# Varying a nanobody against a heavy-metal-associated domain protein

The target is a heavy-metal-associated domain-containing protein from Actinomycetes: MCASCETGSAQTASAASESRQFSVAGMSCQPCATKVDTAVRAVAGVTDVRVDLSAGRITVAGNADENQIRAAVTDAGYRITTP

The starting binder is a nanobody: EVQLLESGGGEVQPGGSLRLSCAASGFTISDYLMSWYRQAPGKQREWVSTIDDSGIPDYAESVKGRFTISRDNAKNTLYLQMSSLRAEDTAVYYCAAFLPSYDDDQGIIRLLRSYWGQGTLVTVKP

Here is the predicted structure of the unmutated complex.
């Protein structure tokens, strides 16, 4: 009996990195965005940061601990709002 | 070849002062966001200060009023003047450079390229 039709044919592209979005209160200007970006990059596991000013959101790539990201944002003078 | 080379670290007593330098080569610091970070033993690396490509400084809350970031574009060198030092300031201090990208249409901000130094140790000895 051959069941090879359901095997490894699902060789689709896998996600190479994780990214997560966070809402950041009070981040409404370009200098605010760069401050948050530089602060979050301190966290181990962060590989990239993208800031969307109009949405007040950041996208963090990498395998960083969420509590450490939250602490970095707080140390920069901002806070992550509830998801 | 891009290099960031920190210097000026050492031992100081509480309340003392140090000036850190970061000599950059292979790029022009005035085009970059220049930052200081630090990492104490057993702790997460944390952001200390940034001076942006327009020369506007900013600081982490823990160092405001005690640390001053500056740059000398003619010498291609970044500085951190540290005063009123405390034991909690003991760490390896790193210089970093980031190339900013701003998309006015989308409101998107990213730091596209990063360089990091090897670090200089600051010890505040009680």
């Amino acid at each position: 009996m051959c069941a090879s039709c359901e095997t490894g044919s699902a060789q689709t592209a896998s996600a190479a990195s994780e990214s997560r979005q966070f809402s950041v209160a009070g981040m409404s200007c370009q200098p605010c965005a760069t401050k948050v970006d530089t602060a979050v990059r301190a966290v181990a596991g962060v590989t990239d940061v993208r800031v969307d000013l109009s949405a007040g959101r950041i996208t963090v790539a990498g395998n960083a601990d969420e509590n450490q990201i939250r602490a970095a944002v707080t140390d920069a003078g901002y806070r992550i709002t509830t998801p | 070849e891009v290099q960031l080379l920190e210097s000026g670290g050492g031992e100081v007593q509480p309340g003392g002062s140090l000036r850190l330098s970061c000599a950059a080569s292979g790029f022009t610091i005035s085009d970059y966001l220049m930052s200081w970070y630090r990492q104490a033993p057993g702790k997460q690396r944390e952001w200390v200060s940034t001076i942006d490509d327009s020369g506007i400084p900013d600081y982490a809350e823990s160092v405001k009023g005690r640390f001053t970031i500056s740059r000398d574009n003619a010498k291609n060198t970044l500085y951190l003047q540290m005063s009123s030092l405390r034991a909690e300031d003991t760490a390896v201090y790193y210089c970093a450079a980031f190339l900013p990208s701003y998309d006015d249409d989308q409101g998107i901000i990213r730091l596209l390229r990063s360089y990091w130094g090897q670090g200089t140790l600051v010890t505040v000895k009680p």

Residues are numbered sequentially along each chain, without an antibody numbering scheme. All structures and binding outcomes here are computed rather than measured.

The site spans helices and a strand of the target. The nanobody's third binding loop, CDR3, makes backbone hydrogen bonds with target Val51 and Leu53 and lays side chains against the helical stretch from Gln30 to Arg41. Binder framework residues Tyr37 and Trp47 cover the area around target Thr38, while binder Asp58 forms a salt bridge with target Lys35. Each mutant is made from, and compared with, the best design so far.

## The helical face

The first mutation is binder Ile109 to Trp, in CDR3. The isoleucine rests against target Gln30, Ala33 and Leu53, and its backbone hydrogen-bonds with that of Val51. The bottom line is much poorer predicted binding. No reliable bound arrangement emerges, so new contacts are unknown, but the large indole ring probably does not fit here.

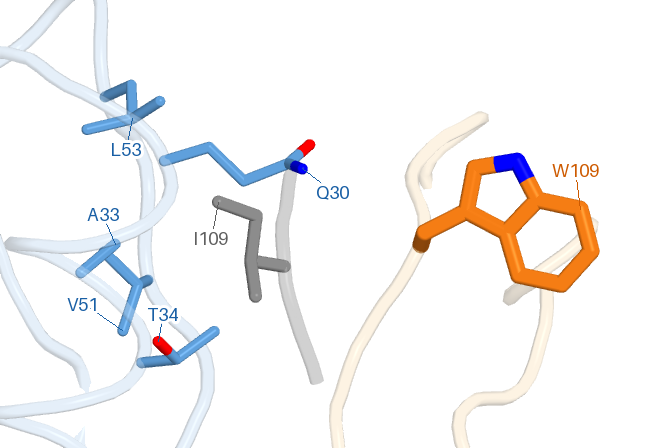
Ile109 to Trp, overlaid on the earlier pose, with the old side chain gray, the new one orange, and target Gln30, Ala33, Val51 and Leu53 blue. In every panel, a dashed line is a polar contact in that particular model; the text goes by what most predictions agree on, which may be fewer bonds.

Binder Ser35 to Tyr changes a CDR1 residue that only grazes target Thr38. Under this mutation, the interface is predicted to become far weaker. The mutant cannot be placed with confidence, perhaps because a ring in place of a small side chain crowds the target helix.

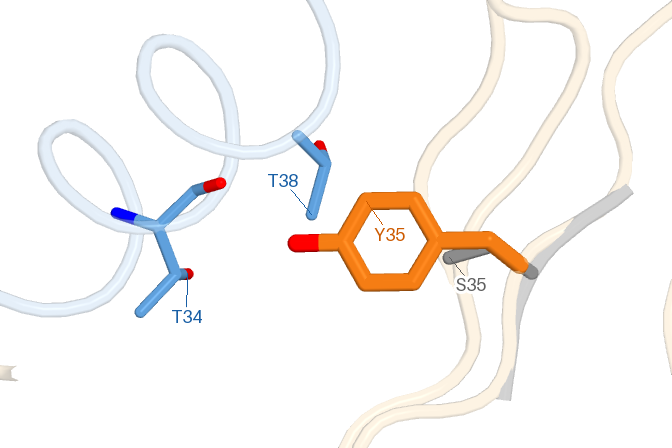
Ser35 to Tyr, overlaid on the earlier pose, with target Thr34 and Thr38.

## CDR3 between strand and helix

Consider binder Gly107 to Arg, where the glycine makes a backbone hydrogen bond with target Leu53. The mutation is expected to worsen binding, and the resulting pose is uncertain. Glycine allows backbone angles that other residues resist, and the loop may need that freedom.

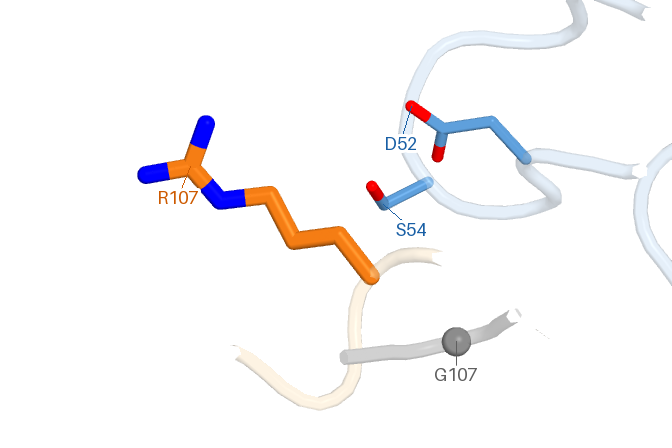
Gly107 to Arg, with target Asp52 and Ser54.

Binder Phe98 to Asp replaces a ring that lies against target Arg41. If it is introduced, the predicted verdict for binding is impairment. Aspartate could in principle pair with arginine, but no dependable structure supports this. Arg41 may be better served by a broad surface to lean on.

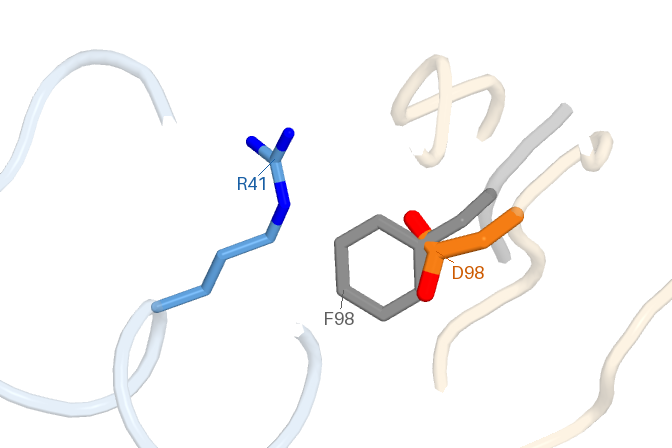
Phe98 to Asp, with target Arg41.

Binder Arg110 to Lys keeps the charge of a residue that forms a salt bridge with target Asp48 and lies along Arg50. The computed result is poorer binding, with no well-defined complex. Positive charge alone seems insufficient, and arginine's reach or its flat guanidinium group may matter too.

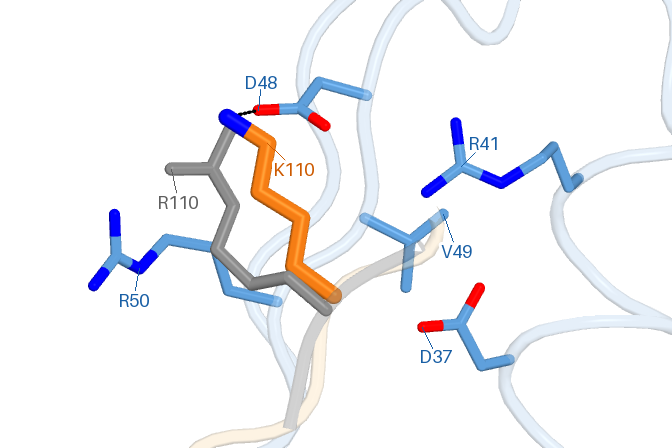
Arg110 to Lys, with target Asp37, Arg41, Asp48 and Arg50.

Binder Arg110 to Glu reverses the charge that meets target Asp48 and Arg50. With this change, the modelled interface becomes much weaker. The new contacts are unresolved, although repulsion from Asp48 could explain why glutamate fares worse than lysine.

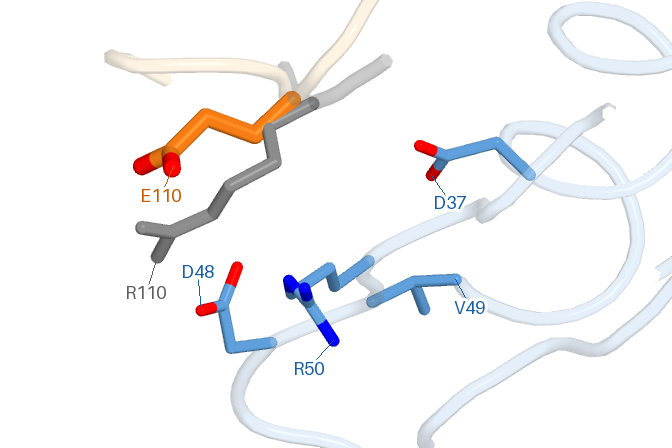
Arg110 to Glu, overlaid on the earlier pose, with target Asp37, Asp48, Val49 and Arg50.

Now take binder Arg110 to Leu, which offers target Asp48 and Arg50 a hydrocarbon side chain instead. It is predicted to worsen binding greatly, leaving no trustworthy pose. Leucine has neither arginine's length nor its polar tip, and nonpolar contact apparently cannot replace them.

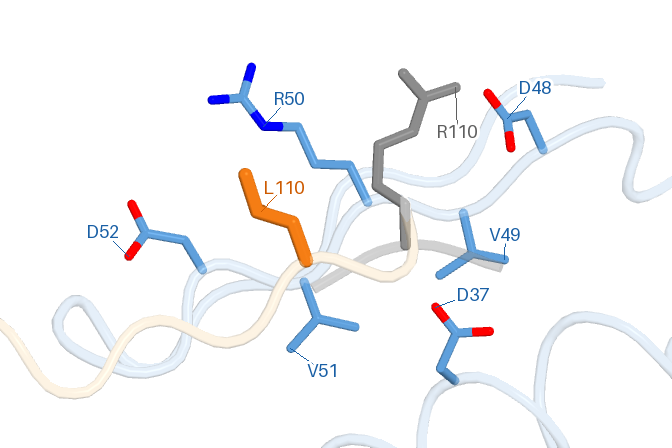
Arg110 to Leu, with target Asp37 and the strand from Asp48 to Asp52.

Binder Ile109 to Leu moves a branch within the side chain that touches target Gln30, Ala33 and Leu53. The predicted verdict is improvement, and this mutant replaces the start as the best design so far. Leucine keeps the backbone bond to target Val51 and now sits against Ala33 and Thr34. Since size is unchanged, branching farther from the backbone probably suits the helix better.

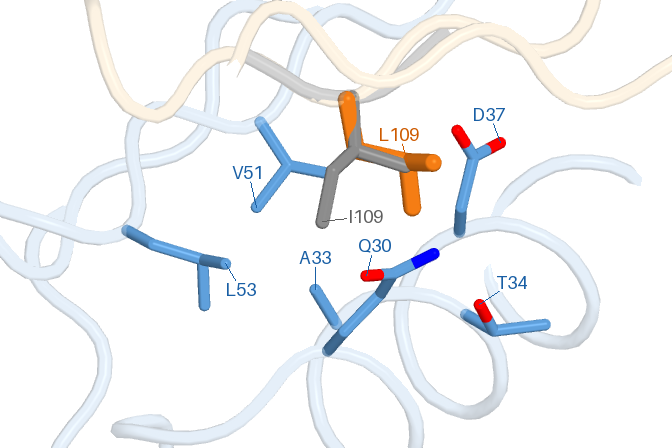
Ile109 to Leu, with target Gln30, Ala33, Thr34, Val51 and Leu53.

With Leu109 carried forward, the next mutation is binder Arg110 to Trp. In this design the arginine only brushes target Arg50. The bottom line is far poorer predicted binding, without a settled pose. So light a contact does not explain the loss; arginine may support the loop's shape, or the rigid ring may intrude.

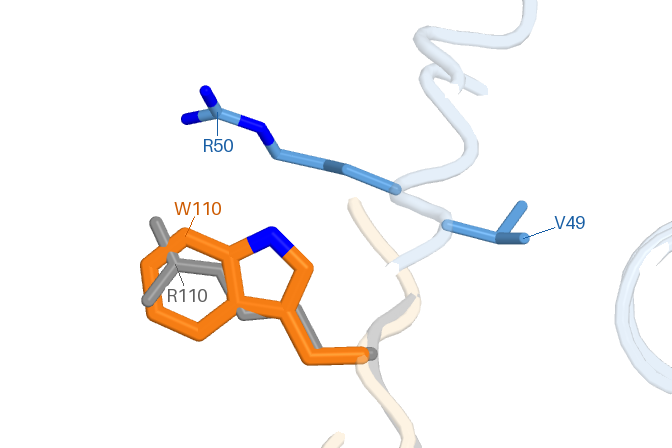
Arg110 to Trp, with target Val49 and Arg50.

## CDR1 beside the helix

Binder Leu33 to Thr puts a smaller, more polar residue where leucine presses on target Thr34. Under this mutation, the interface is expected to become stronger, and Thr33 joins Leu109 in the best design so far. The threonine only skims target Thr34 and Thr38. Elsewhere, binder Trp47 gains a hydrogen bond to target Thr38, and binder Gln44 loses contact with target Val43. A smaller side chain may let the nanobody settle more comfortably on the helix, so it pays to look beyond the mutated residue.

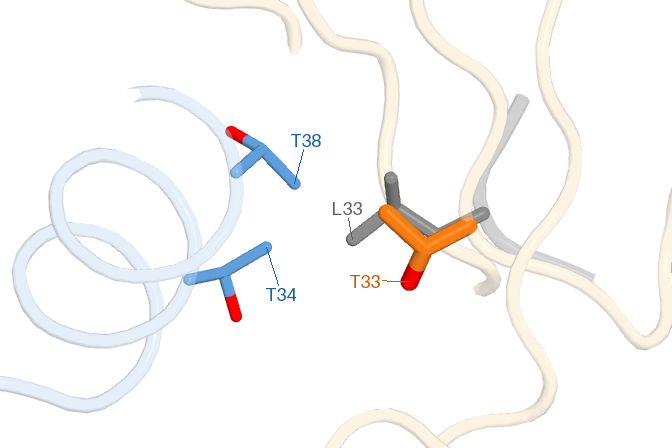
Leu33 to Thr, with target Thr34 and Thr38.

## The later stretch of CDR3

Consider binder Gln106 to His, at a position that lightly touches target Asp52 and Ser54. It is predicted to worsen binding sharply, and its placement on the target is unreliable. The glutamine's slight contacts offer no clear explanation.

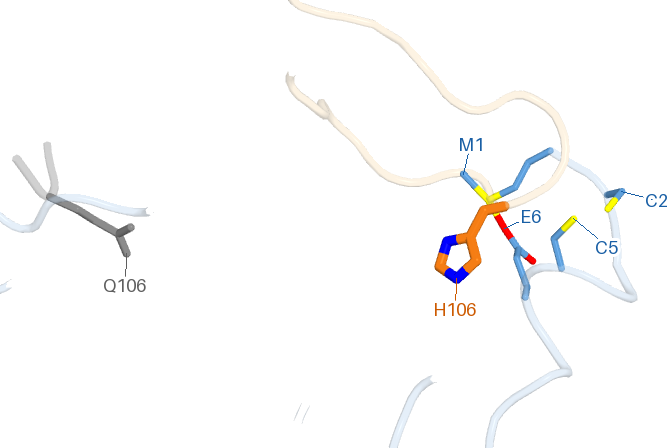
Gln106 to His, overlaid on the earlier pose, with target Met1, Cys2, Cys5 and Glu6.

Binder Leu111 to Ala shortens a residue that nestles against target Asp37 and Arg41 and hydrogen-bonds to Arg41 through its backbone. If it is introduced, the computed verdict is severe impairment, with no convincing complex. Alanine could still make the backbone bond, which points to lost side-chain packing as the likely cause.

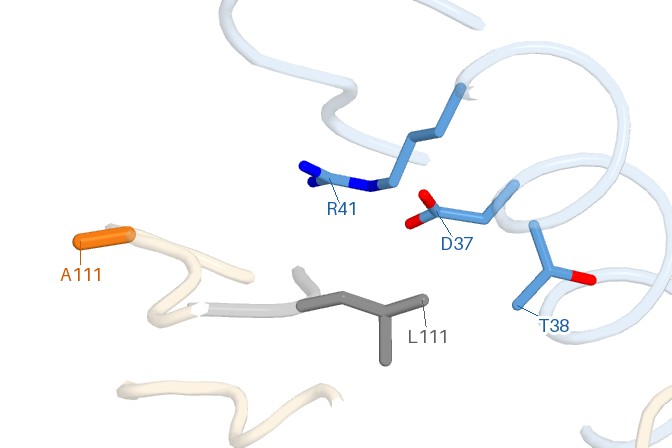
Leu111 to Ala, overlaid on the earlier pose, with target Asp37, Thr38 and Arg41.

Binder Leu109 to His places a polar ring where leucine meets target Ala33 and Thr34, beside the backbone bond to Val51. The upshot is much poorer predicted binding. The pose is undetermined, but a flat ring that needs hydrogen-bond partners is plausibly a poor substitute for leucine here.

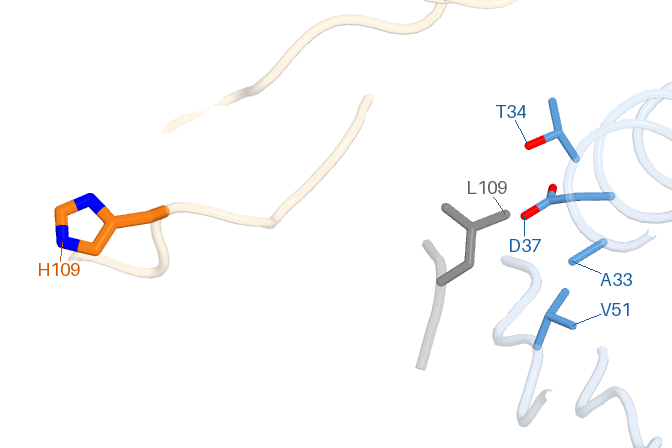
Leu109 to His, overlaid on the earlier pose, with target Ala33, Thr34, Asp37 and Val51.

## CDR3 facing target Gln30 to Asp37

Binder Pro100 to Leu alters a residue with no consistent target contact. Under this mutation, the modelled interface becomes stronger, and Leu100 is carried forward with Thr33 and Leu109. The new leucine makes only glancing contact with target Thr34 and Asp37, but binder Leu109 gains packing against target Asp37 and Val51. Removing proline's backbone constraint may let the loop seat itself better. The gain comes despite losses elsewhere: binder Trp47 and the backbone of Tyr59 give up hydrogen bonds to target Thr38 and Lys35, respectively, and binder Glu61 no longer rests on target Gly77.

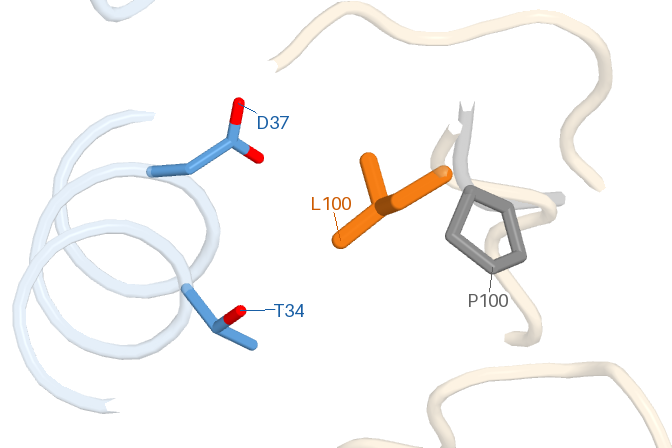
Pro100 to Leu, with target Thr34 and Asp37.

Next take binder Leu100 to Asp, which adds a negative charge where leucine grazes target Thr34 and Asp37. It is expected to worsen binding greatly, and no clear binding mode remains. Repulsion from Asp37 is a plausible cause, and simply being free of proline appears not to be enough.

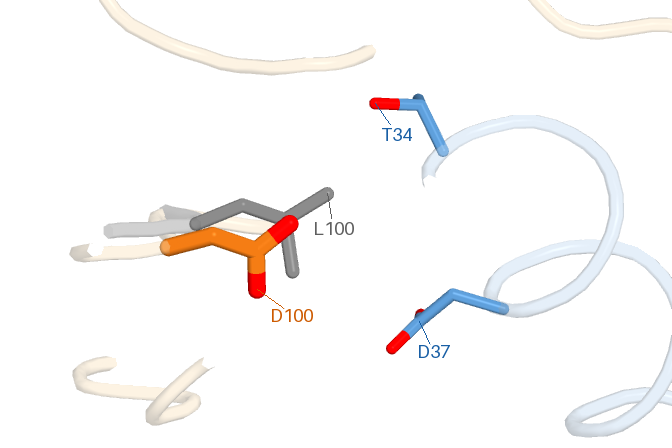
Leu100 to Asp, overlaid on the earlier pose, with target Thr34 and Asp37.

Binder Leu109 to Val trims the side chain that now fits against target Ala33, Asp37 and Val51. The predicted verdict is a large impairment, and the new contacts cannot be assigned. Valine is shorter and branches next to the backbone, so it may fail to reach the same surfaces.

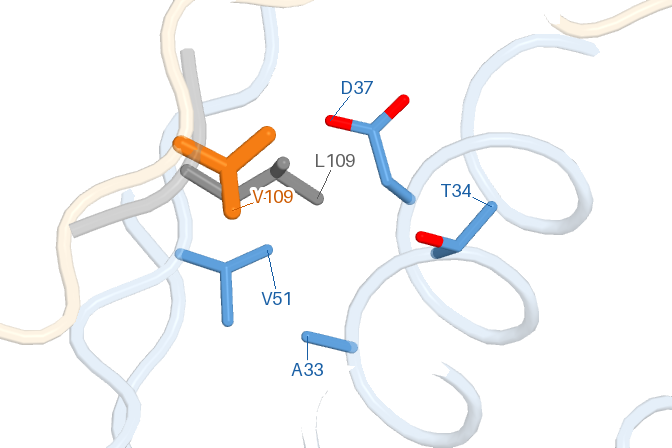
Leu109 to Val, overlaid on the earlier pose, with target Ala33, Thr34, Asp37 and Val51.

Binder Leu109 to Ile restores the starting residue where leucine contacts target Ala33, Asp37 and Val51. The bottom line is far poorer computed binding. Isoleucine allows a defined pose in the starting design, but not alongside Thr33 and Leu100. This suggests that the altered binder depends more heavily on leucine's shape.

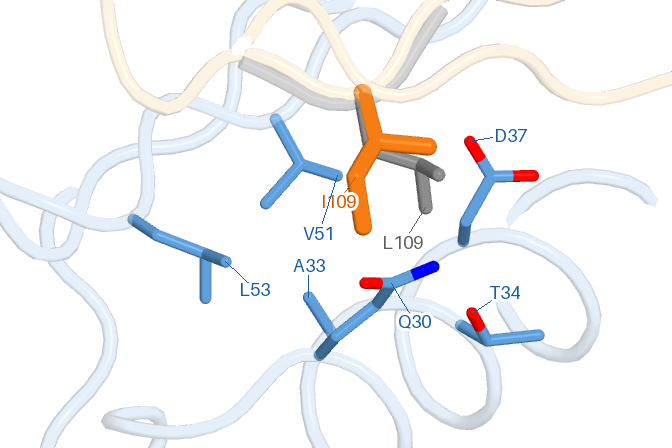
Leu109 to Ile, with target Gln30, Ala33, Asp37, Val51 and Leu53.

Binder Tyr102 to His shrinks a ring that leans on target Gln30 and Leu53. With this change, the interface is predicted to become much weaker. No secure pose is found, and the smaller, more polar ring may be unable to span those residues.

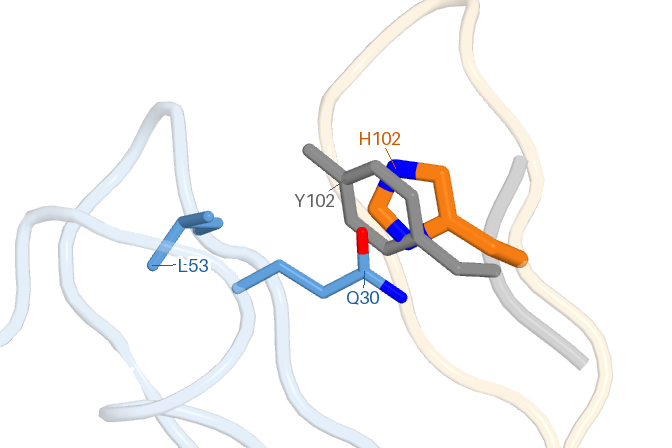
Tyr102 to His, overlaid on the earlier pose, with target Gln30 and Leu53.

## The whole interface

The best design overall combines Leu33 to Thr, Pro100 to Leu and Ile109 to Leu. It is predicted to bind far better than the start, although confidence in its modelled interface is only moderate.

Its sequence is: EVQLLESGGGEVQPGGSLRLSCAASGFTISDYTMSWYRQAPGKQREWVSTIDDSGIPDYAESVKGRFTISRDNAKNTLYLQMSSLRAEDTAVYYCAAFLLSYDDDQGILRLLRSYWGQGTLVTVKP

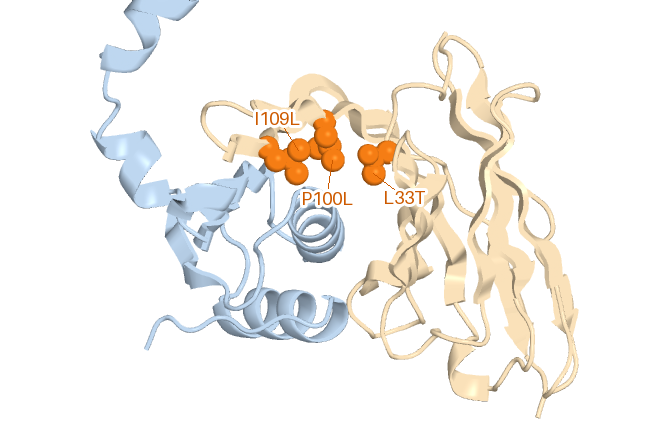
The final complex, with the target pale blue, the binder pale orange, and the side chains that differ from the start as orange spheres.

The predictions favor a CDR3 whose backbone pairs with target Val51 and Leu53 while its side chains cover the neighboring helix. Binder position 109 wants leucine, ahead of isoleucine, valine, histidine or tryptophan. Around it, the favored binder residues are Phe98 and Leu111 against target Arg41, Tyr102 across target Gln30 and Leu53, and a flexible Gly107. Binder Gln106 and Arg110 are also worth keeping, although their light contacts do not show why.

The rest of the modelled interface is untested by mutation. Binder Tyr37, Trp47 and Thr50 cover the helix around target Thr38, and binder Arg45 hydrogen-bonds to its backbone. Binder Asp58 pairs with target Lys35, binder Gln44 meets target Gln68, and binder Ile108 lies on the strand.

Near target Thr34, the predictions prefer a small threonine at binder position 33 and an uncharged leucine at 100. They disfavor a bulky ring at 35, negative charge at 98, 100 or 110, and smaller side chains at 102 or 111.